Student: The target is a transcription factor domain-containing protein from Penicillium digitatum: MIVSIVSAMMRYCVMAQLHLAESEPQVPNPTFSLEIQTRRRVFWSAYALDRFISWIYHIPNNIIDEHISVEVIHFSITQH

The starting antibody Fv is: VH: QVQLQQSGAELVKPGASVKLSCKASGYTSPLSFMNWVRQRPEQGLEWIGWIYPRLGVTQYNEKFKGKATLTTDTSSSTAYMQLSRLTSEDSAVYFCARNDLLLRNWYWGQGTLVTVSA VL: DIVMTQSPATLSVTPGDRVSLSCRASQSIRFDLHWYQQKSHESPRLLIKYATILVSGIPSRFSGSGSGSDFTLSINSVEPEDVGVYYCQNEYSPTLTFGAGTKLELK

Predicted starting complex, target first:
Amino acid sequence: MIVSIVSAMMRYCVMAQLHLAESEPQVPNPTFSLEIQTRRRVFWSAYALDRFISWIYHIPNNIIDEHISVEVIHFSITQH
Amino acid sequence: QVQLQQSGAELVKPGASVKLSCKASGYTSPLSFMNWVRQRPEQGLEWIGWIYPRLGVTQYNEKFKGKATLTTDTSSSTAYMQLSRLTSEDSAVYFCARNDLLLRNWYWGQGTLVTVSA
Amino acid sequence: DIVMTQSPATLSVTPGDRVSLSCRASQSIRFDLHWYQQKSHESPRLLIKYATILVSGIPSRFSGSGSGSDFTLSINSVEPEDVGVYYCQNEYSPTLTFGAGTKLELK
């Protein structure tokens, strides 16, 4: 069940092209674009779940790194 | 980069429990885990377990099941390890250590000394 | 659990020596192996990650090799500051394991 859900989430991200930098709107400052930051957070959250499940169950990843060009997003540990 | 600050030394009696803390700061990927490691005097490193803060999921070394309990408080960015039913064999330095499977790094706290003495 | 076996347990060296420390896993762990140095009263310090990648800030005399189940940490010219205990660590399995360590000491 969880493996199937995570696989579906990754497939939806790929269909929406969230893994591709070239699919992002061209803007002067992507860091302040709510759309771009939301896209990146959705993709990397799905990616993290996929990699976690793959690590736990020793199964192949649903996406290979060579197909990803979107910039990695860093999550703050500390709230201020 | 990640900084880990652990709570201070503990002196406790046999049979008691202690709760150690590890406060994290900095930035990580969404695939990052808080680990705890024991080192008894003149001994090697023993992995106790990790917690995945995003999901609250834990993995324990079988040796420490029933001894150690890992939790997090995401609002304070703090991980905790409770050690129960302490004996002199639990006297050790306890490290927290954070790994990141996407950024491919490990960061270590300074260690907390726990001394169990009658 | 994946057992990590380090040899030798203790290695006595003279400054300038080239040394090799062995780490063997009880099953293949691909490249998911890390090397640490621990000096007295300190936290472990990551030296080599994923078997062969030298961590930034670590002296280039340290290198790592191997894959699968057989791994080596090499120091091409030991310095007195290298005294300490060296650990290997498996990260292939979600149940992480350390080797027992190799103590490096000066003659």
């Amino acid at each position: 069940m969880i493996v199937s859900i995570v696989s579906a989430m990754m497939r939806y991200c790929v269909m929406a092209q969230l893994h591709l930098a070239e699919s992002e709107p061209q803007v002067p400052n992507p860091t302040f674009s709510l759309e771009i930051q939301t896209r990146r957070r959705v993709f990397w959250s799905a990616y993290a779940l996929d990699r976690f499940i793959s690590w736990i169950y020793h199964i192949p990843n649903n996406i290979i790194d060579e197909h990803i060009s979107v910039e990695v997003i860093h999550f703050s540990i500390t709230q201020h | 980069q990640v900084q880990l600050q652990q709570s201070g030394a503990e002196l406790v009696k046999p049979g008691a429990s202690v709760k150690l803390s590890c406060k994290a700061s900095g930035y990580t990927s969404p695939l990052s885990f808080m680990n705890w490691v024991r080192q008894r005097p003149e001994q090697g490193l023993e992995w106790i377990g990790w917690i995945y803060p995003r999901l609250g999921v834990t993995q324990y070394n079988e040796k420490f099941k029933g001894k150690a309990t890992l939790t997090t408080d995401t609002s304070s960015s703090t991980a905790y390890m409770q050690l129960s039913r302490l004996t002199s064999e639990d006297s050790a330095v306890y490290f927290c250590a954070r790994n990141d499977l996407l950024l491919r790094n490990w960061y270590w706290g300074q260690g907390t000394l726990v001394t169990v003495s009658a | 659990d994946i057992v990590m076996t380090q040899s030798p347990a203790t290695l006595s060296v003279t400054p300038g020596d080239r040394v090799s420390l062995s780490c063997r896993a009880s099953q293949s762990i691909r490249f998911d192996l890390h090397w640490y140095q621990q000096k007295s009263h300190e936290s472990p310090r990551l030296l080599i990650k994923y078997a062969t990648i030298l961590v930034s800030g670590i002296p280039s005399r340290f290198s790592g090799s191997g894959s699968g189940s057989d791994f080596t940490l090499s120091i091409n010219s030991v310095e007195p500051e290298d005294v300490g205990v060296y650990y290997c660590q498996n990260e292939y399995s979600p149940t992480l394991t350390f080797g027992a360590g190799t103590k490096l000491e000066l003659k």

Tutor: The structures and binding effects discussed here may be plausible, but all are computed and none is measured.

Student: Numbering sequentially along each chain, the first trial changes S to Y at position 29 of VH. What happens?

Tutor: Predicted affinity is lower, so the starting design remains our template, the best design so far. VH S29, in CDR-H1, only grazes target F75. With the much larger tyrosine, the model cannot place the antibody reliably, so there are no new contacts to interpret.

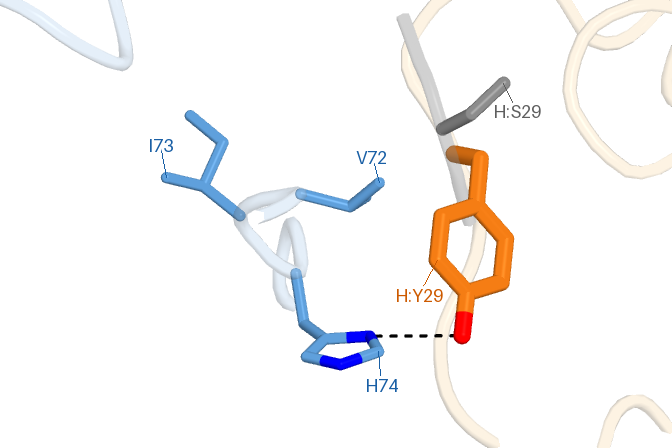
S to Y at VH position 29 near target V72, I73 and H74, with the old side chain gray, the new one orange and target residues blue. Here and below, any dashes link polar atoms that lie close in one sampled model; a bond that most other predictions lack is treated as absent in the text.

Student: What about three VH changes together: S to Y at position 29, L to N at position 31 and L to I at position 102?

Tutor: This design is more likely to bind, by the model, and becomes the template. VH Y29 makes no lasting contact. VH L31 lay against target A48, R51 and F52, whereas the polar N31 sits by target S45 and A48. In CDR-H3, I102 keeps leucine's contact with target Y47 and adds W44, perhaps because its earlier branching suits that aromatic surface.

The antibody also shifts: VH L101 gains target A48 and F52, while VH V2, A24 and G26 release target I77. No single change can take the credit.

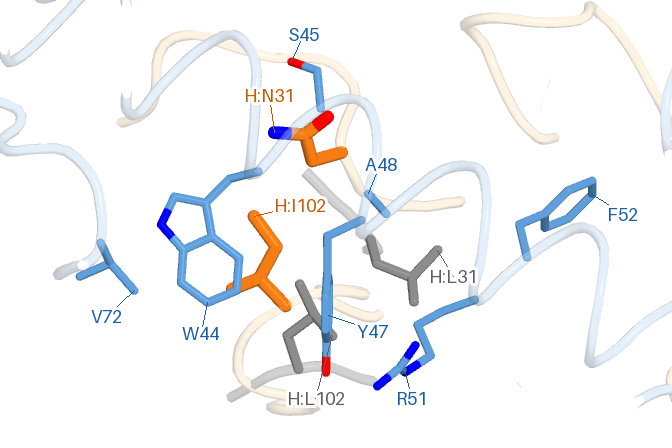
L to N at VH position 31 and L to I at VH position 102, with target W44, S45, Y47 and A48.

Student: And L to Y at position 55 of VH, with S to I at position 93 of VL?

Tutor: Predicted affinity is far lower. In the template, VH L55 rests on target L49 and F52, and VL S93 just brushes target W55. The variant has no dependable placement. Either larger side chain might crowd this hydrophobic patch, but their effects cannot be separated.

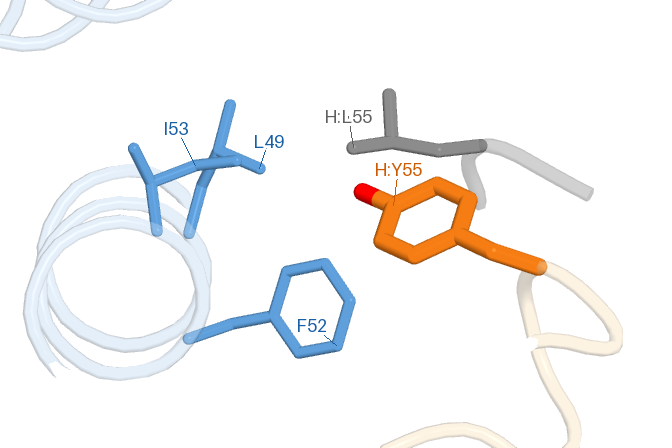
L to Y at VH position 55, beside target L49, F52 and I53.

Student: What does T to F at position 28 of VH do?

Tutor: It leaves predicted affinity about the same, and the template keeps threonine. VH T28 skims target I73, F75 and Q79, while F28 lies against target R41. An aromatic ring can stack on arginine, but this contact brings no evident benefit.

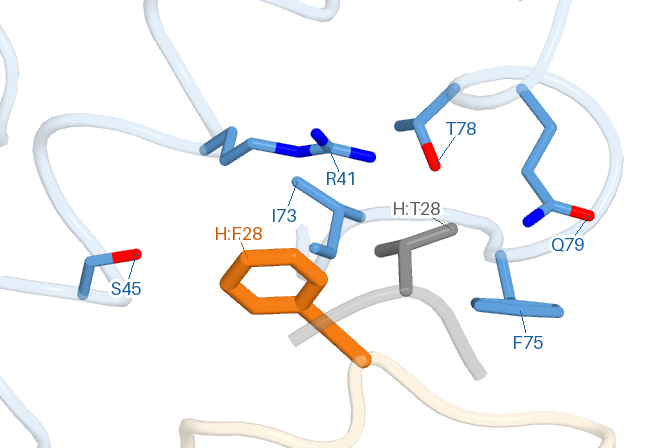
T to F at VH position 28, with target R41, I73, F75 and Q79.

Student: How about I to M at position 102 of VH?

Tutor: By the model, that is far less likely to bind. VH I102 nestles against target W44 and Y47, and with methionine no convincing complex emerges. Both residues are hydrophobic, so shape may matter here: methionine is longer, unbranched and more flexible.

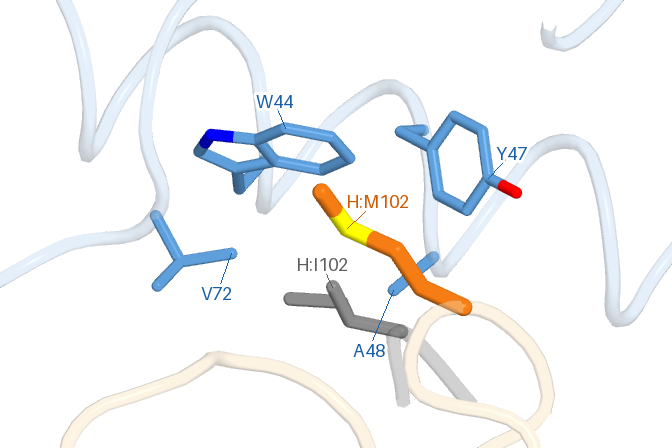
I to M at VH position 102, overlaid on the template's pose near target W44 and Y47.

Student: Suppose we change I to L at position 102 of VH and E to D at position 91 of VL?

Tutor: Predicted affinity is much lower, and the variant cannot be positioned with confidence. Leucine alters the branching next to target W44 and Y47. VL E91 leans on target W55 and hydrogen-bonds to it through the backbone. Aspartate could in principle keep that bond, but offers less side chain to pack. Either change could be responsible.

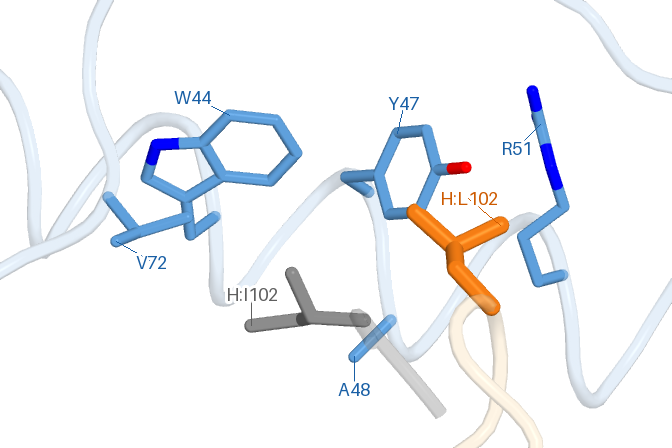
I to L at VH position 102, overlaid on the template's pose near target W44, Y47 and R51.

Student: And I to L at position 102 with N to R at position 105, both in VH?

Tutor: The model makes this pair much less likely to bind, and settles on no arrangement. VH N105 has no regular target partner, so losing isoleucine's fit against target W44 and Y47 is a tempting explanation. Still, arginine's bulk and charge could also disturb CDR-H3.

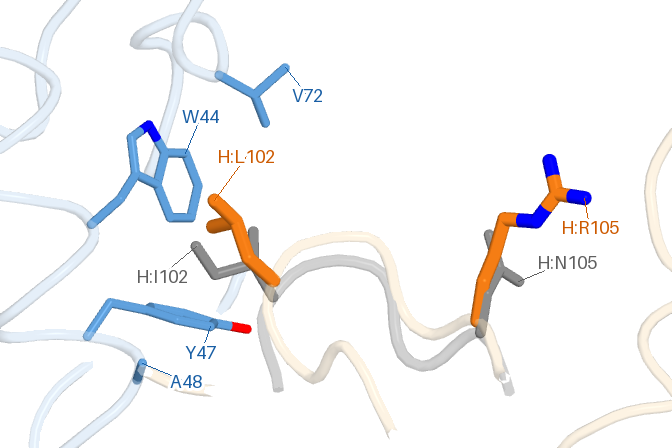
I to L at VH position 102 and N to R at VH position 105, overlaid on the template's pose near target W44 and Y47.

Student: What if VH takes N to M at position 31 and I to L at position 102?

Tutor: Predicted affinity is again far lower, with no trustworthy structure. Methionine may be too long for the spot VH N31 occupies by target S45 and A48. Three poor variants now share VH L102, which casts suspicion on it. However, that change never comes alone, and the starting design accommodates leucine in its own pose.

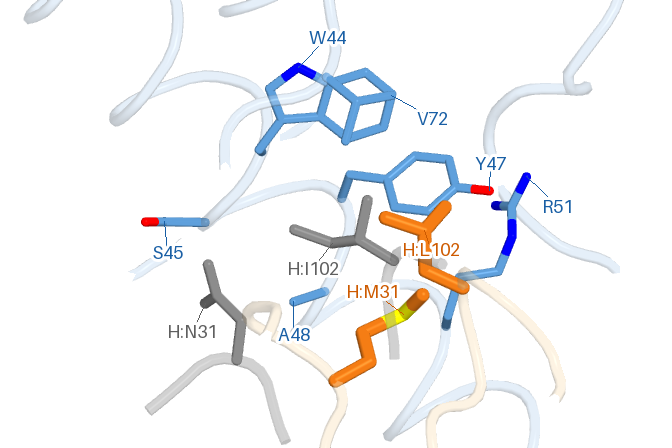
N to M at VH position 31 and I to L at VH position 102, with target W44, S45, Y47 and A48.

Student: What comes of T to I at position 28 of VH with P to Q at position 94 of VL?

Tutor: Predicted affinity is higher, and both changes enter the template. Where threonine made only glancing contact, VH I28 settles against target R41, I73 and F75, keeping the branched shape with more nonpolar surface. VL P94 rested on target W55 and I56. Q94 still touches target I56 and adds a hydrogen bond to its backbone, which proline cannot donate. Either change, or both, may help.

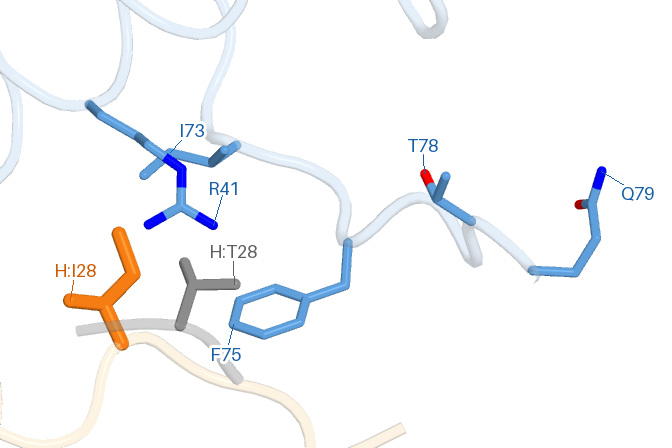
T to I at VH position 28, with target R41, I73 and F75.

Student: How does R to V at position 104 of VH fare?

Tutor: It is far less likely to bind, by the model. VH R104 sits near target R51, so removing a repelling charge looks attractive, yet the valine variant finds no reliable fit. The contacts do not explain this. Possibly valine distorts CDR-H3.

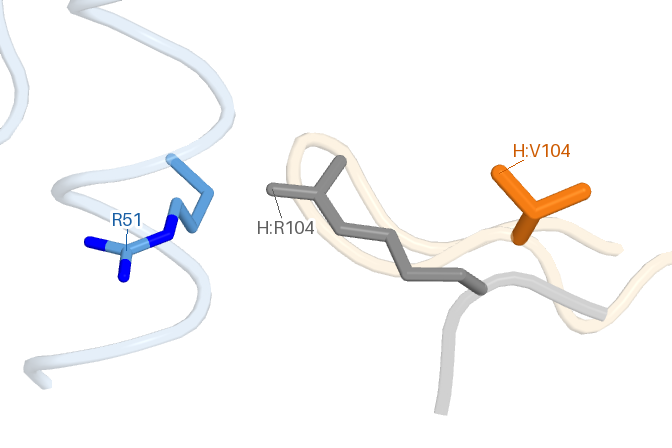
R to V at VH position 104, overlaid on the template's pose near target R51.

Student: And L to F at position 101 of VH?

Tutor: That lowers predicted affinity. VH L101 covers target A48 and F52, whereas F101 reaches target R51, F52 and W55. Meanwhile, VH I28 loses target F75 and VH Y52 loses target L49. The larger ring seems to make its contacts at the expense of packing elsewhere.

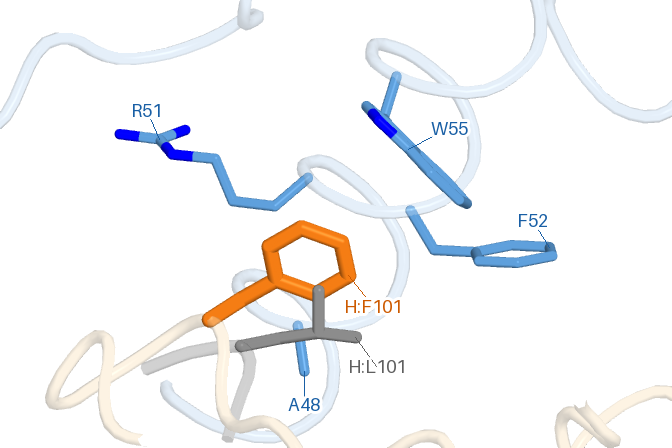
L to F at VH position 101, among target A48, R51, F52 and W55.

Student: What about N to S at position 105 of VH?

Tutor: By the model, the design is more likely to bind, making it the new template. Neither residue touches the target consistently, so the effect is probably indirect, with the smaller serine perhaps easing the loop's shape. VH R54 gains contacts with target S45 and L49, including a hydrogen bond to the S45 backbone. In exchange, VH I28 leaves target R41 and I73, and VH N31 loses a hydrogen bond to target S45.

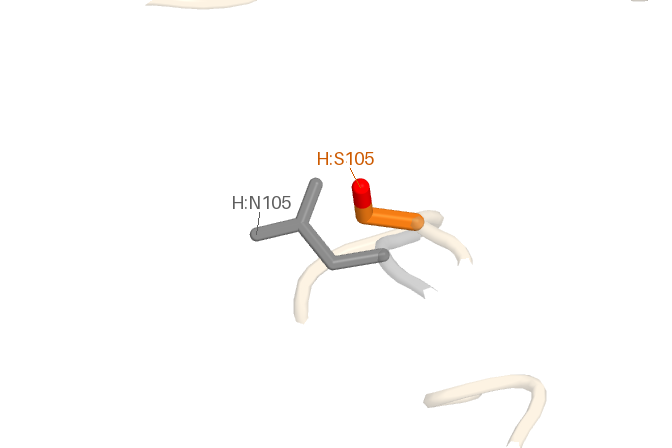
N to S at VH position 105, with no target residue close enough to draw.

Student: Now take R to D at position 54 and R to E at position 104, both in VH.

Tutor: Predicted affinity is much lower. VH D54 gives up arginine's contacts with target S45 and L49. In the current template, VH R104 forms a salt bridge with target D65, and E104 puts a negative charge there instead. Both effects plausibly hurt, and new contacts from VH I102 to target A48 and VL Q94 to target W55 do not compensate.

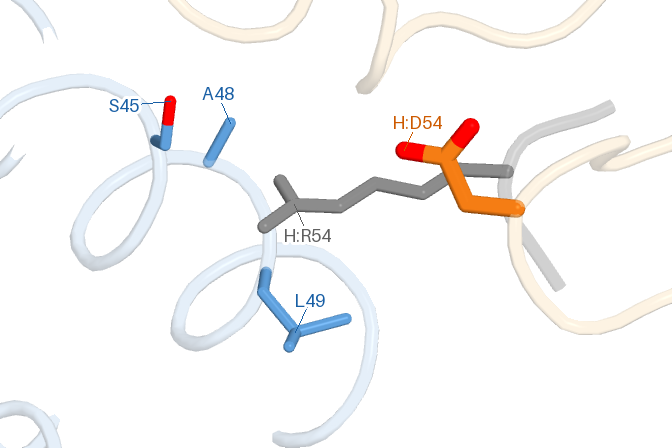
R to D at VH position 54, with target S45, A48 and L49.

Student: What happens with P to L at position 30 of VH?

Tutor: It gives higher predicted affinity and joins the template. Neither residue holds a steady contact here, but the antibody shifts. VH Y27 gains target R41, and VH Y52 takes up target L49 as VH R54 leaves it. Removing proline's backbone constraint may let CDR-H1 settle differently.

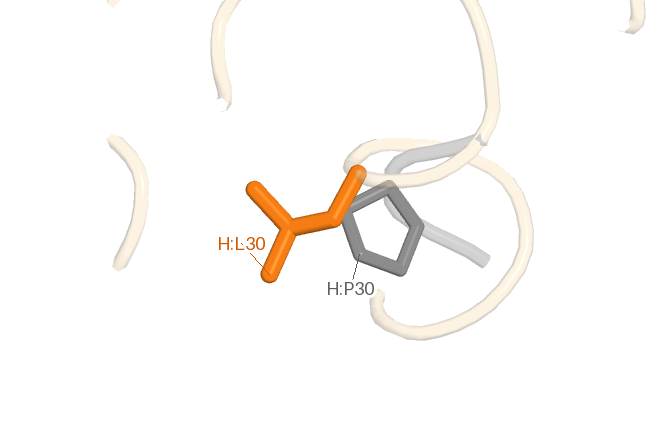
P to L at VH position 30, with no target residue near enough to show.

Student: And Y to I at position 52 with R to H at position 104, both in VH?

Tutor: This variant is far less likely to bind, by the model, so the template stands. VH Y52 spreads across target L49 and F52, while VH R104 now only grazes target Y47 and D65. The variant yields no credible complex. Losing the ring may matter, but every trial replacing VH R104 fares badly, so neither change can be singled out.

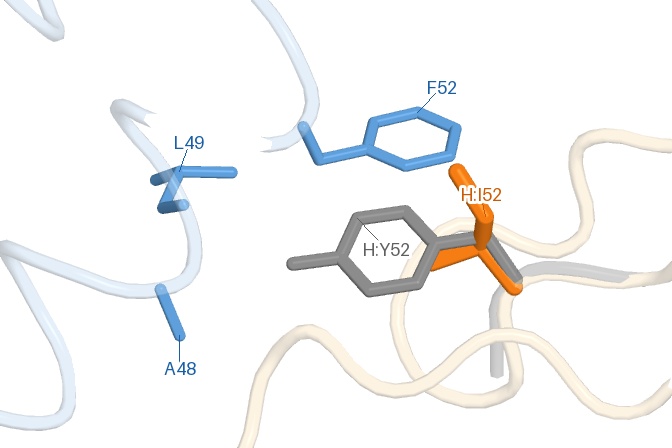
Y to I at VH position 52, overlaid on the template's pose near target A48, L49 and F52.

Student: Which design is best overall?

Tutor: The current template, whose sequence is: VH: QVQLQQSGAELVKPGASVKLSCKASGYIYLNSFMNWVRQRPEQGLEWIGWIYPRLGVTQYNEKFKGKATLTTDTSSSTAYMQLSRLTSEDSAVYFCARNDLILRSWYWGQGTLVTVSA VL: DIVMTQSPATLSVTPGDRVSLSCRASQSIRFDLHWYQQKSHESPRLLIKYATILVSGIPSRFSGSGSGSDFTLSINSVEPEDVGVYYCQNEYSQTLTFGAGTKLELK

It carries VH I28, Y29, L30, N31, I102 and S105, plus VL Q94. Its predicted affinity is far higher than the starting design's, and its interface is modelled with confidence.

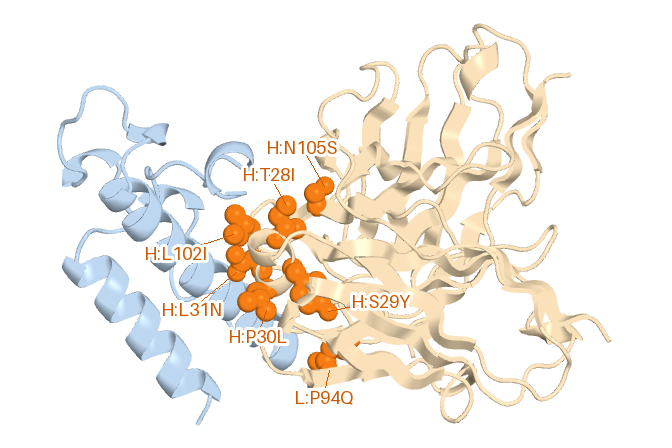
The final complex, with the target pale blue, the binder pale orange and side chains that differ from the start as orange spheres.

Student: So what does this target want from a binder?

Tutor: The predictions favor closely fitted hydrophobic cover for its helical surface. Aromatic VH F33, W50 and Y52, with aliphatic VH L55 and L101, surround target F52 and between them reach target A48, L49, W55 and I56. Branched VH I102 meets target W44 and V72, compact VH N31 sits on target A48, and VH Y27 and I28 cover target R41, I73 and F75. VL E91, Q94 and L96 gather around target W55, with hydrogen bonds from the E91 backbone to target W55 and from Q94 to the target I56 backbone. VL Y92 rests on target H58.

They also favor keeping VH L30, R104 and S105, despite little direct contact. They argue against methionine at VH position 102 and phenylalanine at VH position 101 and, less certainly, against restoring leucine at VH position 102 or placing acidic residues at VH positions 54 and 104.